Improving a minibinder against Glossina palmitoyl-protein thioesterase 1

The target is palmitoyl-protein thioesterase 1 from Glossina, the tsetse fly, and the sequence used may cover only part of the protein. The site is a group of strands and adjoining loops, against which a 63-residue minibinder lays strands of its own.

Target sequence: MLLKILNCFFWIFFWNTYTDAAKYPVVLWHGMGDTCCFPFSLGSITNLLETELNNTYVKSLEIGGNIVTDYESGFFMHPNKQVEYVCQELAKDKKLSEGYNAIGFSQGGQFLRAVAQRCPQPPMKVLISLGGQHQGVFGLPKCPSLKLHTCEYIRRLLNYAAYEEWAQQVSVQATYWHDPFQEYKYKAHSTFLADINNEVFSNGLYVDNLKKLDKNGR

Starting binder: DDDWERFVIVFPVDPFDDDFRLRADNIDVDVWVNNDDDDDDVEVRIFKYVKGGYLVIIIEIRR

Here is the predicted structure of the unmutated complex.
């Protein structure tokens, strides 16, 4: 059960075969249950990228400026606050002023998309989203329960709670919860995903900033 | 074909974890590319496969 969600072990290699080494710095945003800098995860990815890309600057985002806050923020700091924090951190980093490439892991994917939409400086040149939940998530893992009907009741109760105001303010995952059978509730109560997807109202700034990035890979 | 940038991303996958392997095969890779000079000339190629206990994702971009 936990293995389905958390034990994604990944190594990222950037390789330029037709031009000089990577032109732009790289910004990384980890997924839920991780941090910027564990030596067995993003810390080793950062070191690998710096080594293999001829000392290219790699910024692995640390929300709140320390590992504890960074880990906890992935569960409990509202994505609007996380995105605002990151927008400010990227803007003050002069090594990024001419642009950067970004890689988002899981929820970090849609969080970096929000960064591109809300804060166009410094310019994001490439966004690579690996397993990003751009259409949200719905459902829980199946409970190891004796009865399927009991498990279904718990799932429905939790789905209803995800749209409650207190859940939206406490749980990061509630903010990109998307029940395809309750679109009205999603559009009315989602405090993050519906906004960045223009599903509450169309935001011209988001549209204009995202037009600078063309999505490919449909 | 002159100015291709290639990004190679490699994830180890547990060959004995069928749920992870299915998730790794179906991981969504979305790529956005800023084309300041602009235009319809940006080309992106995405290749995704599992080999030897690794998920390999290759992204090639030509501006």
């Amino acid at each position: 059960m936990l293995l389905k969600i958390l034990n994604c072990f990944f190594w990222i290699f950037f390789w330029n075969t037709y031009t000089d080494a990577a032109k732009y710095p790289v910004v990384l945003w980890h997924g839920m249950g991780d941090t910027c800098c564990f030596p067995f995860s993003l810390g080793s990815i950062t070191n690998l990228l710096e080594t293999e890309l001829n000392n290219t600057y790699v910024k692995s985002l640390e929300i709140g400026g320390n590992i504890v806050t960074d880990y906890e923020s992935g569960f409990f700091m509202h994505p609007n606050k996380q995105v605002e924090y990151v927008c400010q951190e990227l803007a003050k980093d002069k090594k990024l002023s001419e642009g950067y490439n970004a890689i988002g892991f899981s929820q970090g994917g849609q969080f970096l998309r929000a960064v591109a939409q809300r804060c166009p400086q410094p310019p994001m040149k490439v966004l690579i989203s690996l397993g990003g939940q751009h259409q949200g998530v719905f459902g829980l893992p199946k409970c190891p329960s004796l009865k399927l009907h009991t498990c279904e009741y718990i799932r429905r109760l939790l789905n209803y709670a995800a749209y409650e105001e207190w859940a939206q303010q406490v749980s990061v995952q509630a903010t990109y919860w998307h029940d395809p059978f309750q679109e009205y509730k999603y559009k009315a109560h989602s405090t993050f995903l519906a906004d960045i997807n223009n599903e509450v109202f169309s935001n011209g700034l988001y549209v204009d900033n995202l037009k600078k990035l063309d999505k490919n890979g449909r | 074909d002159d100015d291709w940038e290639r990004f190679v991303i490699v994830f180890p996958v547990d060959p004995f974890d069928d749920d992870f392997r299915l998730r790794a095969d179906n991981i969504d890779v979305d790529v956005w590319v800023n084309n300041d000079d602009d235009d319809d000339d940006v080309e992106v190629r995405i290749f995704k496969y599992v080999k030897g206990g690794y998920l390999v994702i290759i992204i090639e971009i030509r501006r």

All structures and effects of sequence changes described here are computed, not measured. Each trial alters the best design so far, called the template, and is compared with it. Changes always refer to binder residues.

At the start, the binder's second strand forms backbone hydrogen bonds with target K125, L127 and S129 on one side and D214 and N216 on the other. Its first strand pairs with target W11, F13 and W15.

Trial 1. The changes are D3Q + V29W + V44Y. Binder D3 grazes target Y18, V29 rests on target L130, and V44 on target N216. This variant is thought to leave the binder less able to bind, and it is dropped. It has no reliable modelled pose. Two large rings replacing valines may crowd the interface, but no single change can be blamed.

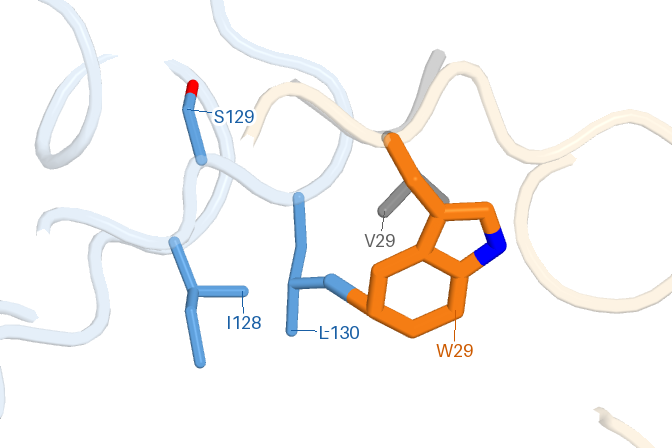
Binder V29W beside target I128, S129 and L130, with the old side chain gray, the new one orange and the target's residues blue. Here and below, any dashes link polar atoms that lie close in one sampled model; a bond that most other predictions lack is treated as absent in the text.

Trial 2. F11I replaces a first-strand ring that lies against target F10 and L130. The F11I form is predicted to grip the target more tightly and becomes the template. The isoleucine makes no lasting contact, the binder shifts, and its V8 leaves target W15. These contacts do not explain the gain, though a smaller, strand-favoring side chain may let the binder settle better.

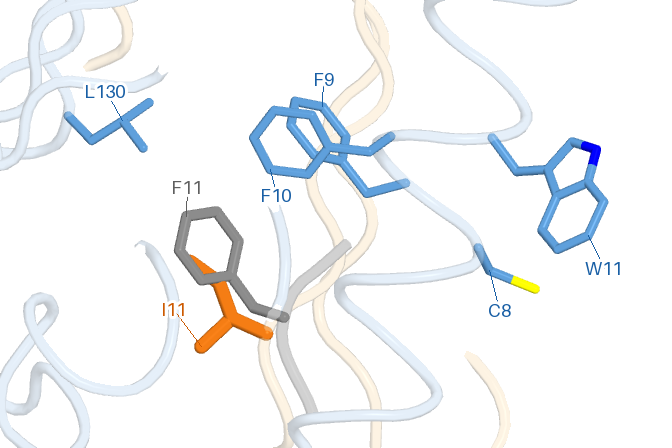
Binder F11I near target F9, F10, W11 and L130.

Trial 3. In R6A + I9M + F20Y + I59V, binder I9 starts against target L130 and I59 against target I128, while R6 and F20 have no stable contacts. The expected consequence is weakened binding, so the template stays. The methionine adds target I103 and the tyrosine reaches target P144, but the valine only brushes I128. In the shifted pose, binder N34 also loses its hydrogen bond to the target M124 backbone. The losses may outweigh the added packing.

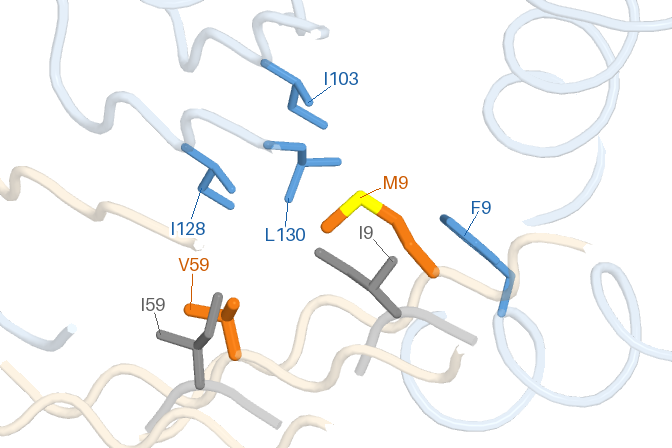
Binder I9M and I59V with target F9, I103, I128 and L130.

Trial 4. V13F enlarges a loop residue that has no regular contact with the target. Against the template, the predicted advantage goes to the template, which is kept. The phenylalanine finds no partner either, and the binder moves so that its I27 leaves target G131. Any cost is probably indirect.

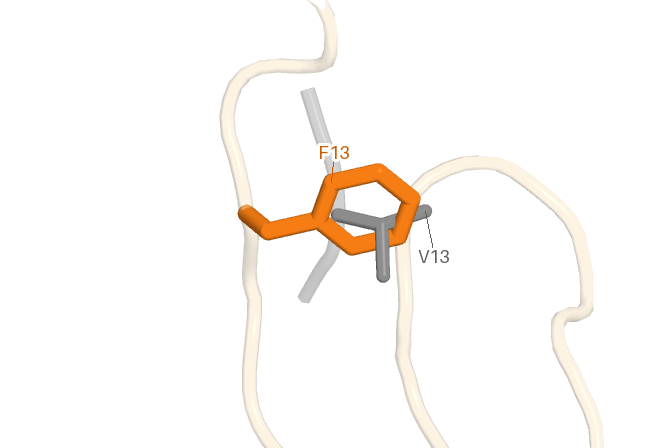
Binder V13F, with no target residue close enough to draw.

Trial 5. Next comes V33N + N34Y + I57V + I59V. Binder V33 pairs with the target D214 backbone, and N34 bonds to the backbone of target M124 and K125. I57 and I59 lie on target L130 and I128. The variant is thought to be far less able to bind and is discarded. No dependable pose emerges. Altering two neighbors in the paired strand may disturb it, although the four effects cannot be separated.

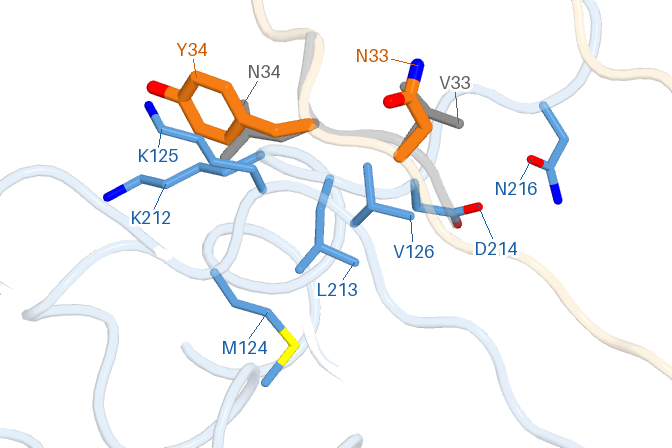
Binder N34Y and V33N among target M124, K125, K212 and D214.

Trial 6. L55V changes a fourth-strand residue with no persistent target contact. The L55V form is modelled as gripping more tightly, and it is the new template. The valine also stays clear of the target, but the pose moves. Binder F7 gains target L53, and V8 gains target L48 and E52, while I27 and I46 lose target G131 and G217. Valine favors strands, so it may act through the binder's own fold.

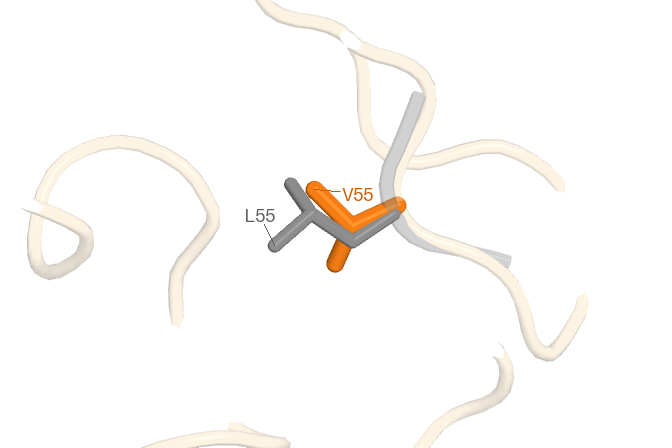
Binder L55V, with the old binder laid onto the new pose and no target residue near enough to show.

Trial 7. V33Y alters only the residue whose backbone pairs with target D214. The predicted consequence is greatly weakened binding, and valine is retained. The complex has no trustworthy pose. A backbone bond needs no particular side chain, but it does need the strands to lie close. Since the variant containing V33N also fared badly, valine's compact, branched shape may be what suits this spot.

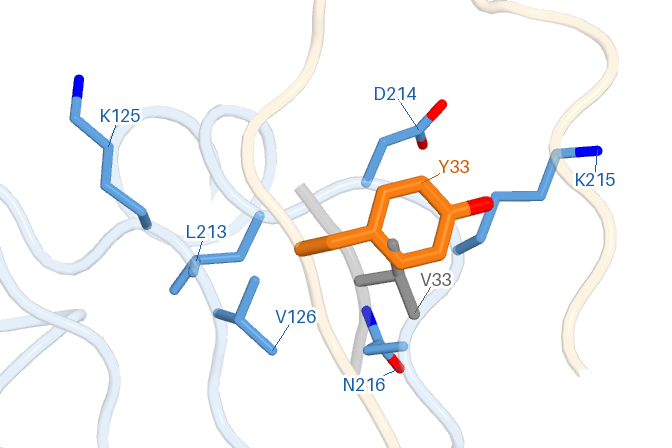
Binder V33Y beside target V126, L213, D214 and N216.

Trial 8. F7N replaces a ring that sits against target L53, N101 and I128. Compared with this variant, the template holds a large predicted advantage and remains. The variant cannot be placed with confidence. A small polar amide probably cannot cover the greasy leucine and isoleucine surfaces as phenylalanine does.

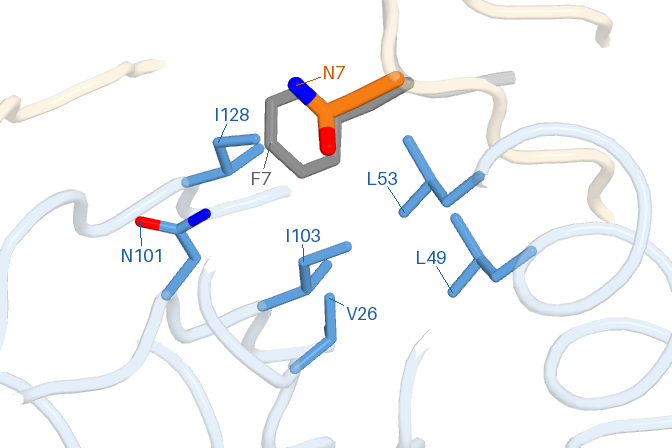
Binder F7N laid onto the earlier design's pose, near target L53, N101, I103 and I128.

Trial 9. The changes are F7Y + I9V + D30F + V33N. Binder F7 touches target L53, N101 and I128, and I9 touches target I103, F105 and L130. D30 pairs with target S129 and forms a salt bridge with target K215, while V33 pairs with target D214. The variant is expected to be much less able to bind and is set aside. No convincing pose is found. Removing the salt bridge is one plausible cause, but V33N and the two first-strand changes could also contribute.

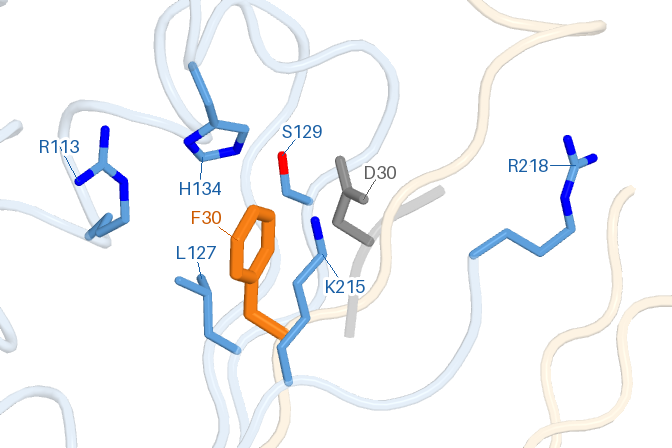
Binder D30F laid onto the earlier design's pose, among target R113, S129, H134 and K215.

Trial 10. I11F restores the original ring where isoleucine now just grazes target L130. This form is predicted to grip far less tightly, so isoleucine stays. The ring only skims target W11 and the binder shifts. Its E5 loses a hydrogen bond to target N101, and its F7 leaves target L53 and N101. Together with trial 2, this suggests that a ring here unseats the first strand.

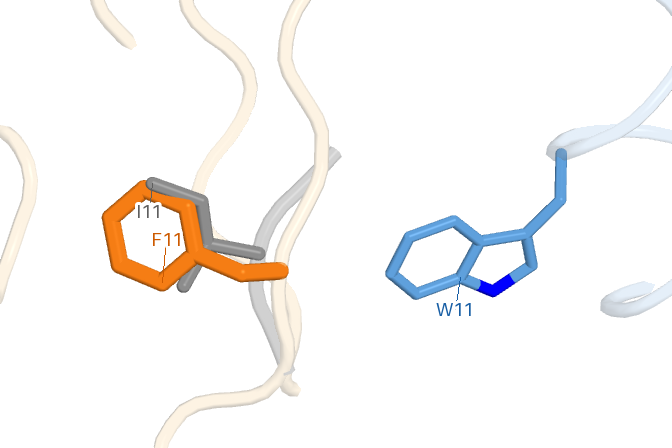
Binder I11F near target W11, with the old binder laid onto the new pose.

Trial 11. In V13F + N34R + D38P + I59V, the loop residues V13 and D38 have no steady partners. Binder N34 bonds to the backbone of target M124 and K125 and rests on target K125 and K212, while I59 rests on target I128. The computed consequence is strengthened binding, and all four changes enter the template. The arginine loses the M124 bond but keeps the other contacts, despite sharing the lysines' positive charge. The valine still meets I128, and the new loop residues stay free. Binder I9 gains target I128, while F7 and V8 give up target L53, L48 and E52. The contacts offer no clear explanation. V13F was unfavorable alone, so it may be offset here or depend on its surroundings.

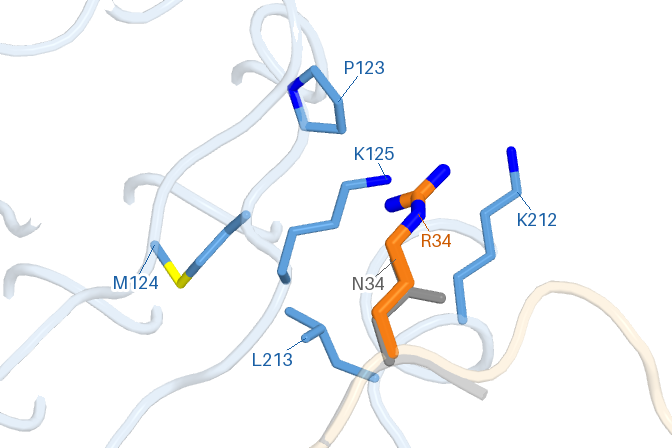
Binder N34R beside target P123, M124, K125 and K212.

Trial 12. I9Y changes a side chain nestled among target I103, F105, I128 and L130. The prediction strongly favors the template over the variant, which is dropped. Tyrosine keeps I103 and L130 and reaches target I45, but loses F105 and I128. As the pose shifts, binder F7 leaves target N101. This hydrophobic patch seems to fit isoleucine better than a long ring with a polar tip.

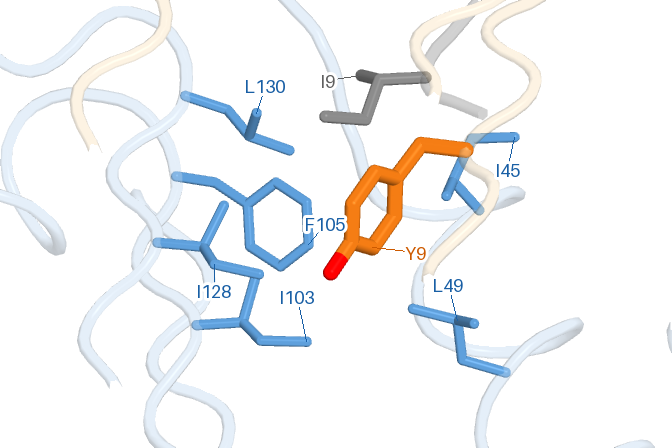
Binder I9Y among target I45, I103, F105, I128 and L130.

Trial 13. The changes are V10F + D14M + D17N + I57P. Binder V10 brushes target L48, I57 lies on target L130, and neither aspartate has a lasting contact. The variant is thought to be far less able to bind, leaving the template in place. The phenylalanine and asparagine make only glancing contacts, and the proline loses L130. The shifted binder picks up target K23, S41 and L53, but its W32 leaves target R113. Proline lacks a backbone NH and may disrupt the fourth strand, though it is not tested alone.

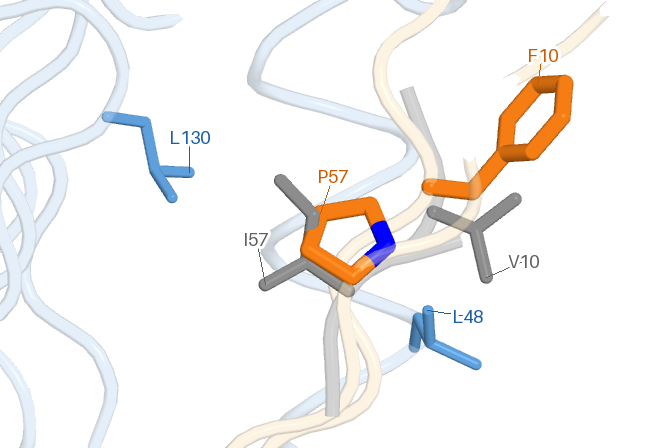
Binder V10F and I57P with target L48 and L130.

Trial 14. In F20Q + I27L + I57V, helix residue F20 has no stable partner, while I27 and I57 both rest on target L130. This form is predicted to grip more tightly and becomes the template. The pose shifts, with the glutamine grazing target N7, the leucine lightly touching target L130 and G131, and the valine holding L130. The contacts alone do not account for the gain, and none of the three changes can claim it.

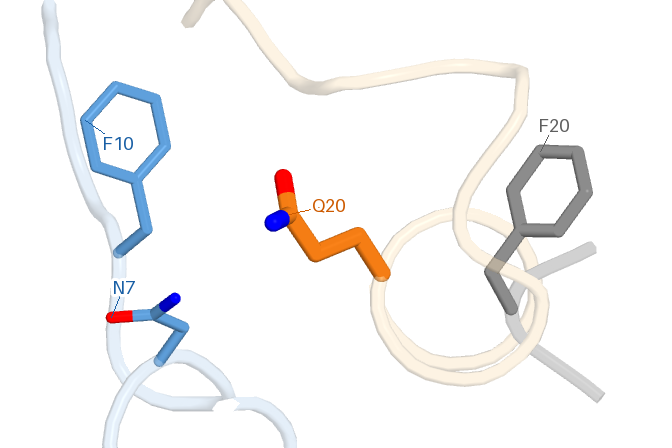
Binder F20Q near target N7 and F10.

Trial 15. V50I lengthens a third-strand residue that makes no consistent target contact. The expected consequence is roughly preserved binding, and the template is unchanged. Isoleucine also stays off the target, so this conservative swap probably has little to act on.

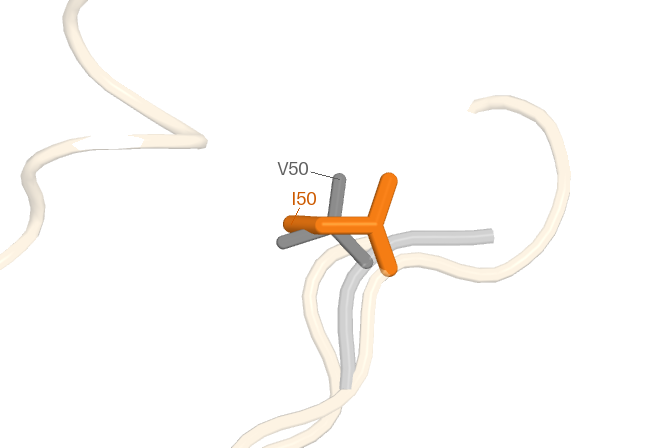
Binder V50I, with the old binder laid onto the new pose and no target residue within drawing range.

Trial 16. E5I replaces a first-strand glutamate that just reaches target N101. Against the template, the prediction is about a tie, so the change is not kept. Isoleucine grazes target D20. In the shifted pose, binder F7, I9 and V10 gain target L53, F105 and L48, while R34 loses target P123. More contacts need not mean better predicted binding.

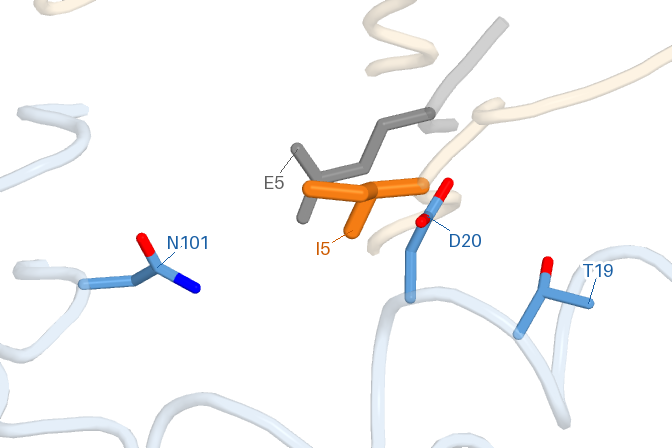
Binder E5I near target T19, D20 and N101.

The best design is the template from trial 14, carrying F11I + V13F + F20Q + I27L + N34R + D38P + L55V + I57V + I59V. It is predicted to bind far better than the start, with a confidently modelled interface.

Final binder: DDDWERFVIVIPFDPFDDDQRLRADNLDVDVWVRNDDPDDDVEVRIFKYVKGGYVVVIVEIRR

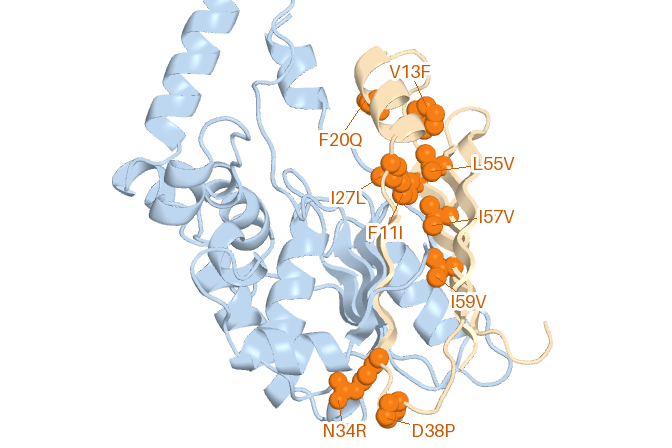
The whole final complex, with the target pale blue, the binder pale orange and side chains that differ from the start as orange spheres.

The predictions favor a binder whose residues 28 to 35 run between two target segments, pairing by backbone with K125 to G131 and K212 to N216. Along this stretch, the best design keeps an acidic D30 facing target K215, a compact V33, and a large W32 against target R113, L127, H134 and L213 to K215. W32 is never varied, so its importance is inferred from contacts alone. Binder R34 is tolerated beside target K125, which forms a salt bridge with binder D36.

The hydrophobic surface of target I103, V126, I128 and L130 appears to want a phenylalanine at binder position 7, isoleucine at 9, and branched aliphatic side chains at 29, 57, 59 and 61. With little or no direct contact, isoleucine at 11 and valine at 55 are also favored. The predictions argue against asparagine at 7 and against the rings tried at 9, 11 and 33. With less certainty, since these changes came in groups, they also discourage bulk at 29 and 44, loss of the acid at 30, asparagine at 33 and proline at 57.